Side-chain changes in a nanobody against an HPr family phosphocarrier protein

The starting design was a 126-residue nanobody modelled against the strands of an HPr family phosphocarrier protein from a Planctomycetota bacterium, with its CDR3 loop running alongside one of them. All structures and changes in binding described here were computed, and none was measured. Residues are numbered sequentially along each chain, without an antibody numbering scheme.

Target sequence: MDERTEAERSARIVNTEGLHARPCHDVVSVALEYECEFRVACRGTQVDGRGVMTLMTLGAANGDELVLWARGEGAEELVERVARLVEAGFEQSA

Starting nanobody: DVQLVESGGGLVQAGGSLRVSCAASGRTLGNLAVGWFRQAPGKEREFVAAISALFGRTYYADSVKGRFTISRDSAKNTVYLQMNSLKPEDTAVYYCAAARLFRISRLPTEDEYDYWGQGTQVTVSS

Predicted structure:
Amino acid sequence: MDERTEAERSARIVNTEGLHARPCHDVVSVALEYECEFRVACRGTQVDGRGVMTLMTLGAANGDELVLWARGEGAEELVERVARLVEAGFEQSA
Amino acid sequence: DVQLVESGGGLVQAGGSLRVSCAASGRTLGNLAVGWFRQAPGKEREFVAAISALFGRTYYADSVKGRFTISRDSAKNTVYLQMNSLKPEDTAVYYCAAARLFRISRLPTEDEYDYWGQGTQVTVSS
């Protein structure tokens, strides 16, 4: 079984605080459900999406667009689920 | 919320070259996978070429491979299709399209694209 699923998906940040600690935890929580390579890019910089600290280094803010990329079992599902979190402004801590 | 505008179409002799452009307004194309499709009179619209967002990987239909080159100019928020060694059978309306979700493991189909331009006519005379 040679070719693994690979996908990419763009999503715009809509929450006022951007990609800070809590949103990064939410993203990583989804990513860890999959055995995929997962990368997140913003403004030409890309990072490993499976680590909270690495995601925080992006410094992505309200209005920035992310590109989500994954390769492995469930890659399409992973990028779509993360994109939905981003586009919904992340599940708030309410 | 992106509008795509193609330009650069025209009349060219067989064997010639032409470059068509796809410019976007409203958001950057650099974060989207971009594809070119074409439709000849009386035929179904077919895939021509695509370029992915993150790694800039390029994909071509067999009929154009080696003759056409898709590229991205991030500074101009524009994607190009350079068409060399043109043949009369390349005559078509060329459409630019962009996708929020791009599956890299197979050639794109038109239903995977969210945004479409109006098309630009390319005519290759024999």

In CDR3, the backbones of R100, F102 and I104 hydrogen-bonded to those of the target's S10, E8 and E6, much like an added strand. L101 and R103 reached the target's helical E80 and E76. In CDR2, L54 and F55 lay against the target's W69, while R57 formed a salt bridge with its E6. The CDR1 residues R27 and N31 met the target's E65. Each variant was compared with the parent sequence, meaning the best design up to that point.

I104Y, in CDR3, outperformed the starting design in silico. Isoleucine had touched only the target's E6. Tyrosine kept that contact and the backbone bond, extended across the target's A7, E8 and W69, and hydrogen-bonded to E8. A long ring with a polar tip probably suited this mixture of aromatic and acidic surface. The change was carried forward.

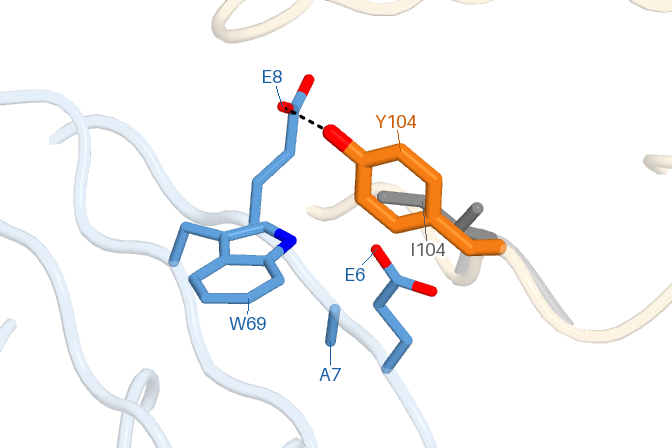
I104Y beside the target's E6, A7, E8 and W69, with the old side chain gray, the new one orange and target residues blue. Only one of the repeated predictions is pictured each time, with dashes for its possible hydrogen bonds; some don't hold up in repeat predictions, and the text doesn't count them.

L101Y, also in CDR3, came out about level with the parent sequence. Leucine had rested against the target's R9, E76 and E80. Tyrosine traded E80 for A7 and V79 and hydrogen-bonded to E76, but the binder's R100 lost a salt bridge it had by then formed with the target's E87. Gains and losses may have cancelled, and leucine stayed.

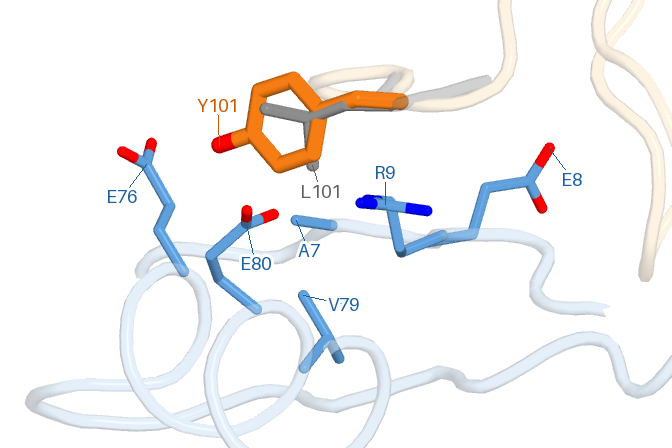
L101Y with the target's A7, R9, E76, V79 and E80.

The CDR3 change F102K underperformed by a wide margin in silico. Phenylalanine had lain against the target's E8, in the middle of the backbone pairing. With lysine, the nanobody could not be placed reliably, so there were no new contacts to interpret. The ring may have helped hold the loop in shape.

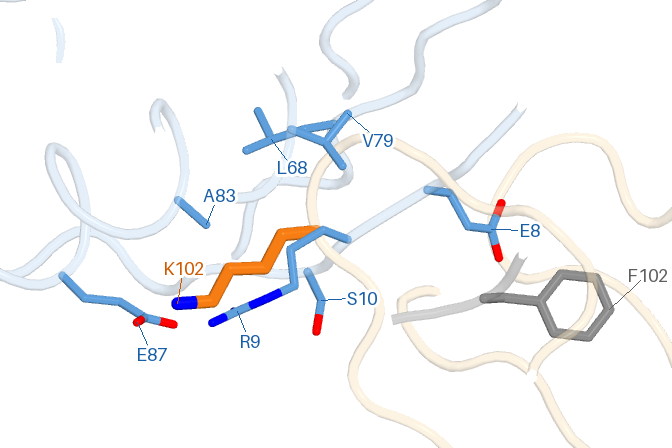
F102K laid onto the earlier design's pose, near the target's E8, R9 and S10.

With S52K, in CDR2, the variant heavily underperformed the parent sequence. Serine had only grazed the target's E8, and the lysine variant had no dependable binding pose. A positive charge near glutamate looks attractive on paper, but there may have been no room for a long side chain.

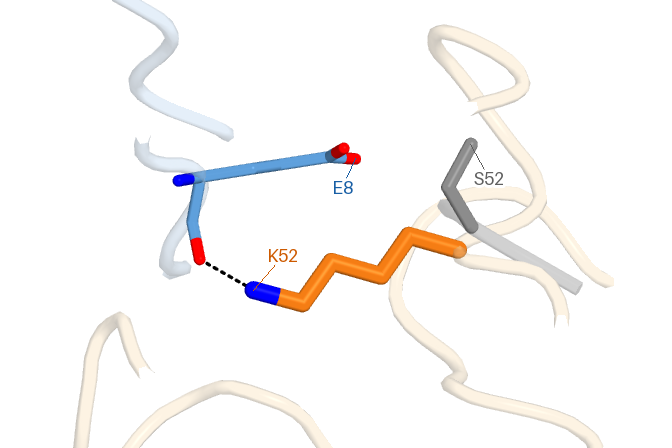
S52K next to the target's E8.

L54I, further along CDR2, made no real difference in silico. Like leucine, isoleucine contacted the target's Q46 and W69 and kept a backbone hydrogen bond to its E8. It also reached the target's A41, but these equally sized hydrophobic residues seemed to do much the same job. Leucine was retained.

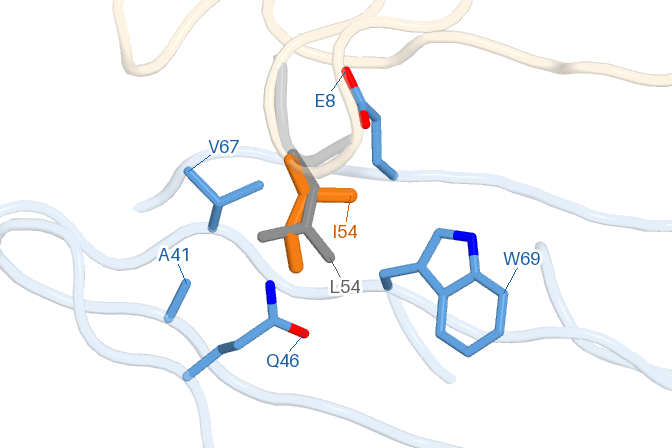
L54I with the target's E8, A41, Q46 and W69.

The F102R variant badly underperformed the parent sequence. As with lysine, no trustworthy pose emerged to replace the one in which phenylalanine met the target's E8. Together, the two results suggested that a flexible, charged chain could not stand in for the ring, even beside an acidic residue.

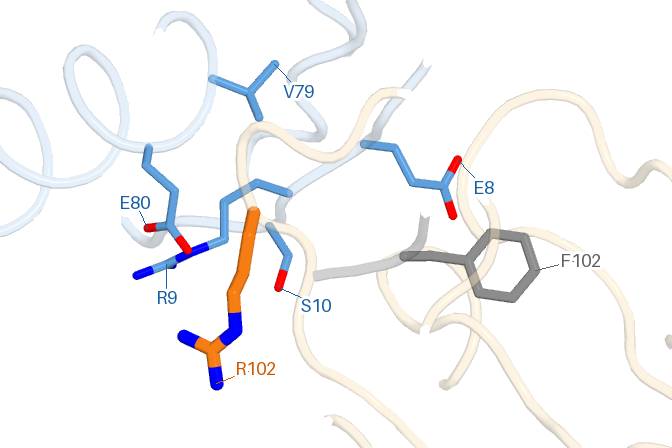
F102R laid onto the earlier design's pose, near the target's E8, R9 and S10.

In CDR1, R27K performed about as well as the parent sequence. Arginine had formed a salt bridge with the target's E65 while sitting near its like-charged R12. Lysine only brushed both, and the binder's N31 lost its hydrogen bond to E65. Relief from repulsion may have offset the lost attraction, or this edge may have contributed little. The change was not kept.

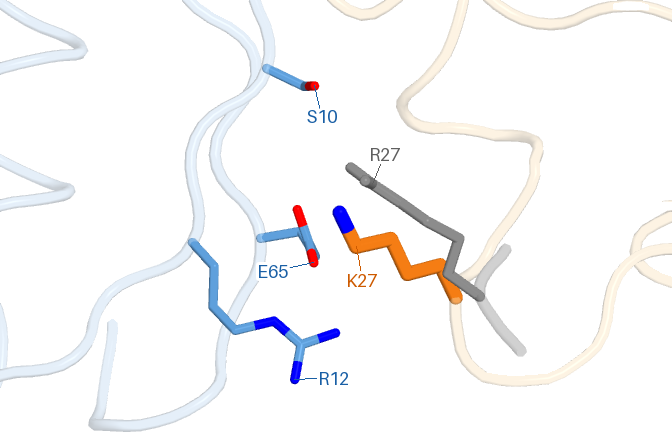
R27K beside the target's S10, R12 and E65.

L101R underperformed in silico. Arginine replaced leucine's packing against the target's R9, E76 and E80 with a salt bridge to E80, but also put a positive charge close to R9. The new ion pair apparently did not pay for that repulsion and the lost nonpolar contact.

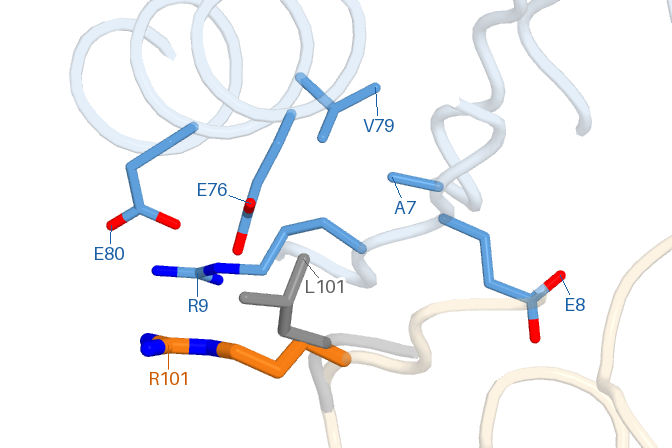
L101R among the target's R9, E76 and E80.

Changing R100 to threonine (R100T) left performance essentially unchanged. The backbone bond to the target's S10 survived, while both the salt bridge with its E87 and the unfavorable closeness to its R9 disappeared. This CDR3 position seemed to contribute mainly through its backbone, and arginine remained.

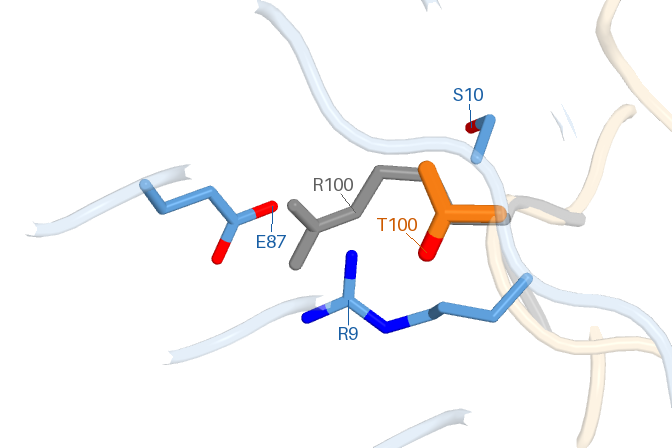
R100T with the target's R9, S10 and E87.

The L54N variant underperformed the parent sequence. Asparagine kept the backbone bond to the target's E8 and the contact with W69, and it hydrogen-bonded to Q46 where leucine had simply nestled against it. A polar amide is costly to take out of water, which probably made it a poorer match for this partly hydrophobic patch.

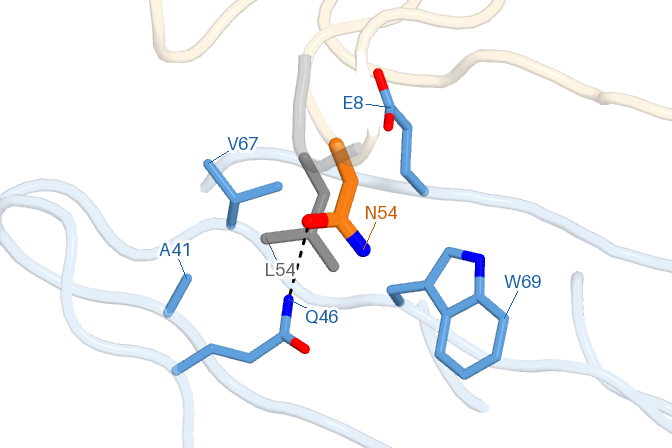
L54N with the target's E8, Q46 and W69.

L101N also underperformed in silico. Asparagine touched the target's R9 and hydrogen-bonded to it, but gave up leucine's contacts with E76 and E80. The smaller, polar side chain likely covered too little of the surface between the target's strand and helix.

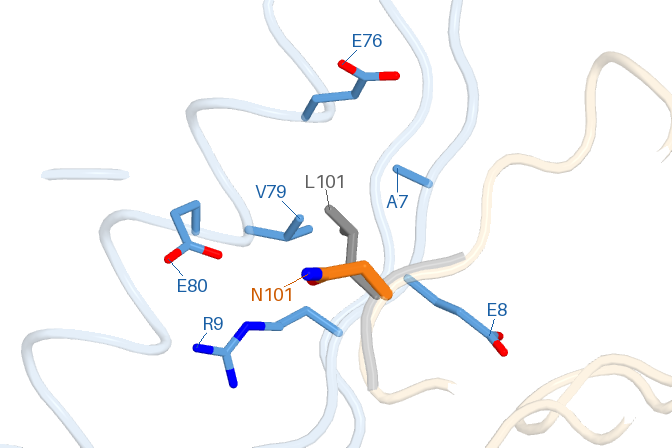
L101N among the target's R9, E76 and E80.

For R57P, in CDR2, the result was severe underperformance. Arginine had paired with the target's E6, despite lying near its positive R71. Proline made no lasting contact with the target, although the binder's L54 picked up the target's V67. The lost salt bridge and proline's constraint on the backbone could both have contributed, and this variant could not separate them.

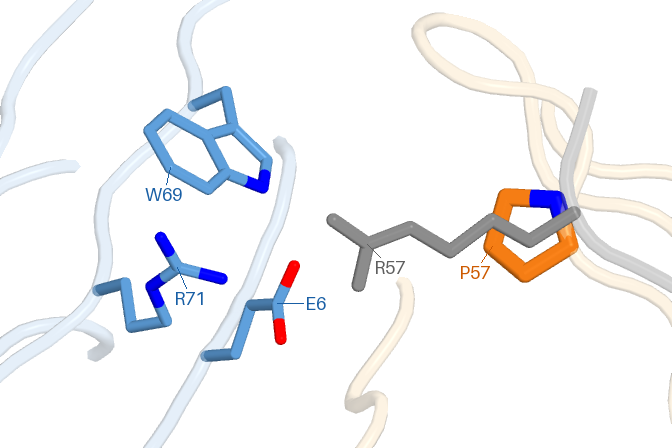
R57P near the target's E6, W69 and R71.

L54M outperformed the parent sequence in silico. Methionine preserved leucine's backbone bond to the target's E8 and its contacts with Q46 and W69, and spread onto R39, A41 and V67. Its longer, unbranched chain probably followed the face of the sheet more closely while keeping the nonpolar character that asparagine lacked. M54 joined Y104 in the parent sequence.

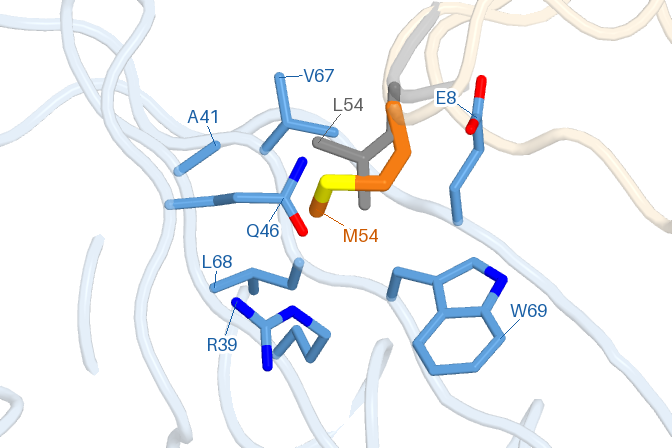
L54M with the target's R39, A41, Q46, V67 and W69.

Back in CDR3, R103Y outperformed the updated parent sequence. Arginine had formed a salt bridge with the target's E76, whereas tyrosine lay against it, hydrogen-bonded to it and also reached the target's R4. The binder's S105 and R106 gained contact with the target's E3, in R106's case including a salt bridge. Meanwhile the binder's L101 lost touch with E76, and its R57 was no longer close to the target's R71. The benefit may therefore have come partly from the loops settling differently. Y103 was carried forward.

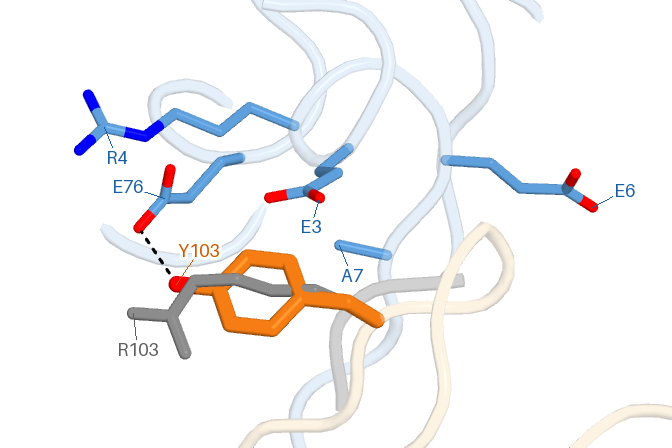
R103Y with the target's E3, R4 and E76.

Y104I, which restored the original residue, underperformed sharply in silico. Isoleucine kept its backbone bond and contact with the target's E6, but lost tyrosine's reach to A7, E8 and W69. Elsewhere, the binder's M54 lost the target's R39, its Y103 lost R4 and the hydrogen bond to E76, and its R57 was again near R71. The ring at 104 thus appeared to support contacts beyond its own, and it stayed.

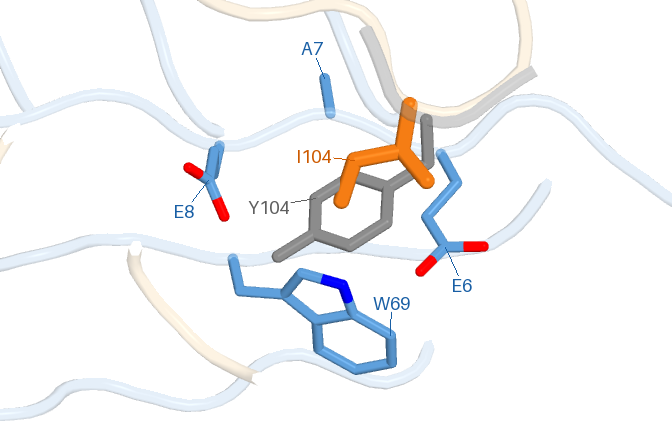
Y104I with the target's E6, A7, E8 and W69.

The L101V variant greatly underperformed the parent sequence. Leucine by now contacted only the target's R9, and valine did too, so the local contacts did not explain the drop. However, the binder's M54 again lost the target's R39, and its Y103 lost R4 and the hydrogen bond to E76. A shorter residue branched next to the backbone may have shifted the loop.

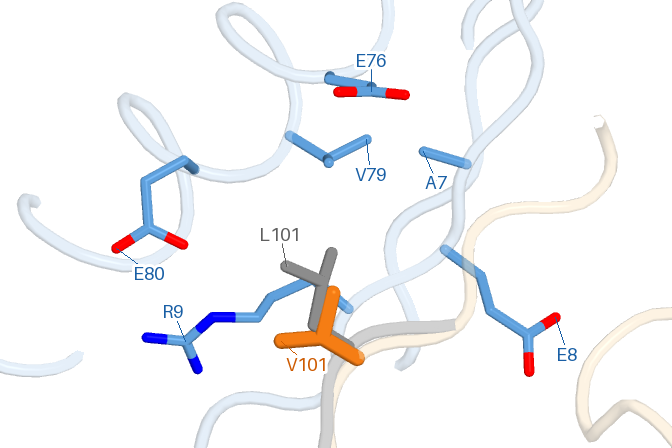
L101V near the target's R9, E76 and E80.

N31V, in CDR1, roughly matched the parent sequence in silico. Valine gave up asparagine's hydrogen bond to the target's E65, kept contact with E65 and V67, and added S10. The binder's M54 also gained a backbone hydrogen bond to the target's Q46. Polar and nonpolar contacts seemed about equally acceptable at 31, and asparagine was retained.

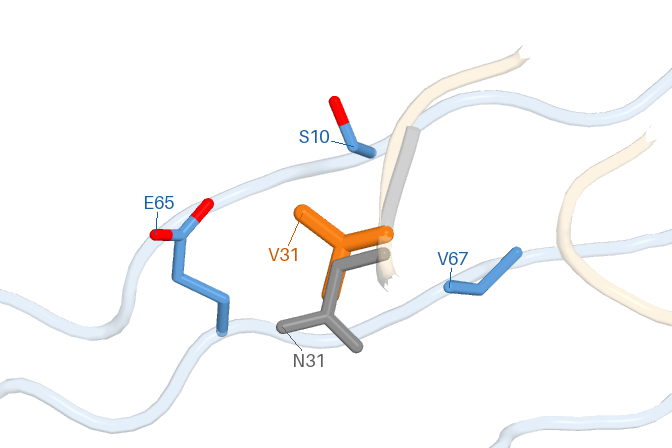
N31V with the target's S10, E65 and V67.

The best design overall combined I104Y, L54M and R103Y. It far outperformed the starting design in silico, and its interface was predicted with confidence.

Final nanobody: DVQLVESGGGLVQAGGSLRVSCAASGRTLGNLAVGWFRQAPGKEREFVAAISAMFGRTYYADSVKGRFTISRDSAKNTVYLQMNSLKPEDTAVYYCAAARLFYYSRLPTEDEYDYWGQGTQVTVSS

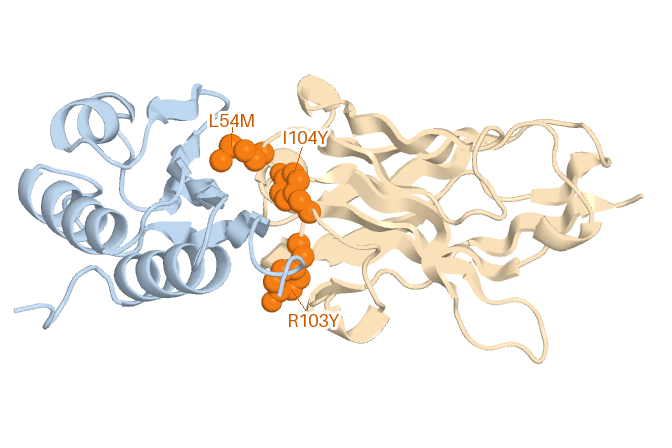
The final complex, with the target pale blue, the binder pale orange and the side chains that differ from the start shown as orange spheres.

The predictions favor a binder whose CDR3 backbone pairs with the target's E6, E8 and S10, with large, uncharged side chains along that stretch. They favor tyrosine at binder position 104 to reach the target's E8 and W69, tyrosine at 103 between its R4 and E76, phenylalanine at 102, and leucine at 101, where tyrosine was also tolerated. In CDR2, they favor a long, flexible hydrophobic residue at 54 for the patch around the target's A41, V67 and W69, along with the small serine at 52 and arginine at 57 facing the target's E6. Binder positions 27, 31 and 100 each tolerated the one alternative tried.

The predictions argue against positive charges at binder positions 52, 101 and 102, asparagine at 54 or 101, valine at 101, isoleucine at 104 and proline at 57. Although this face of the target is rich in glutamate, the computed gains came from covering more of it with tyrosine and methionine, and none came from adding a positive charge.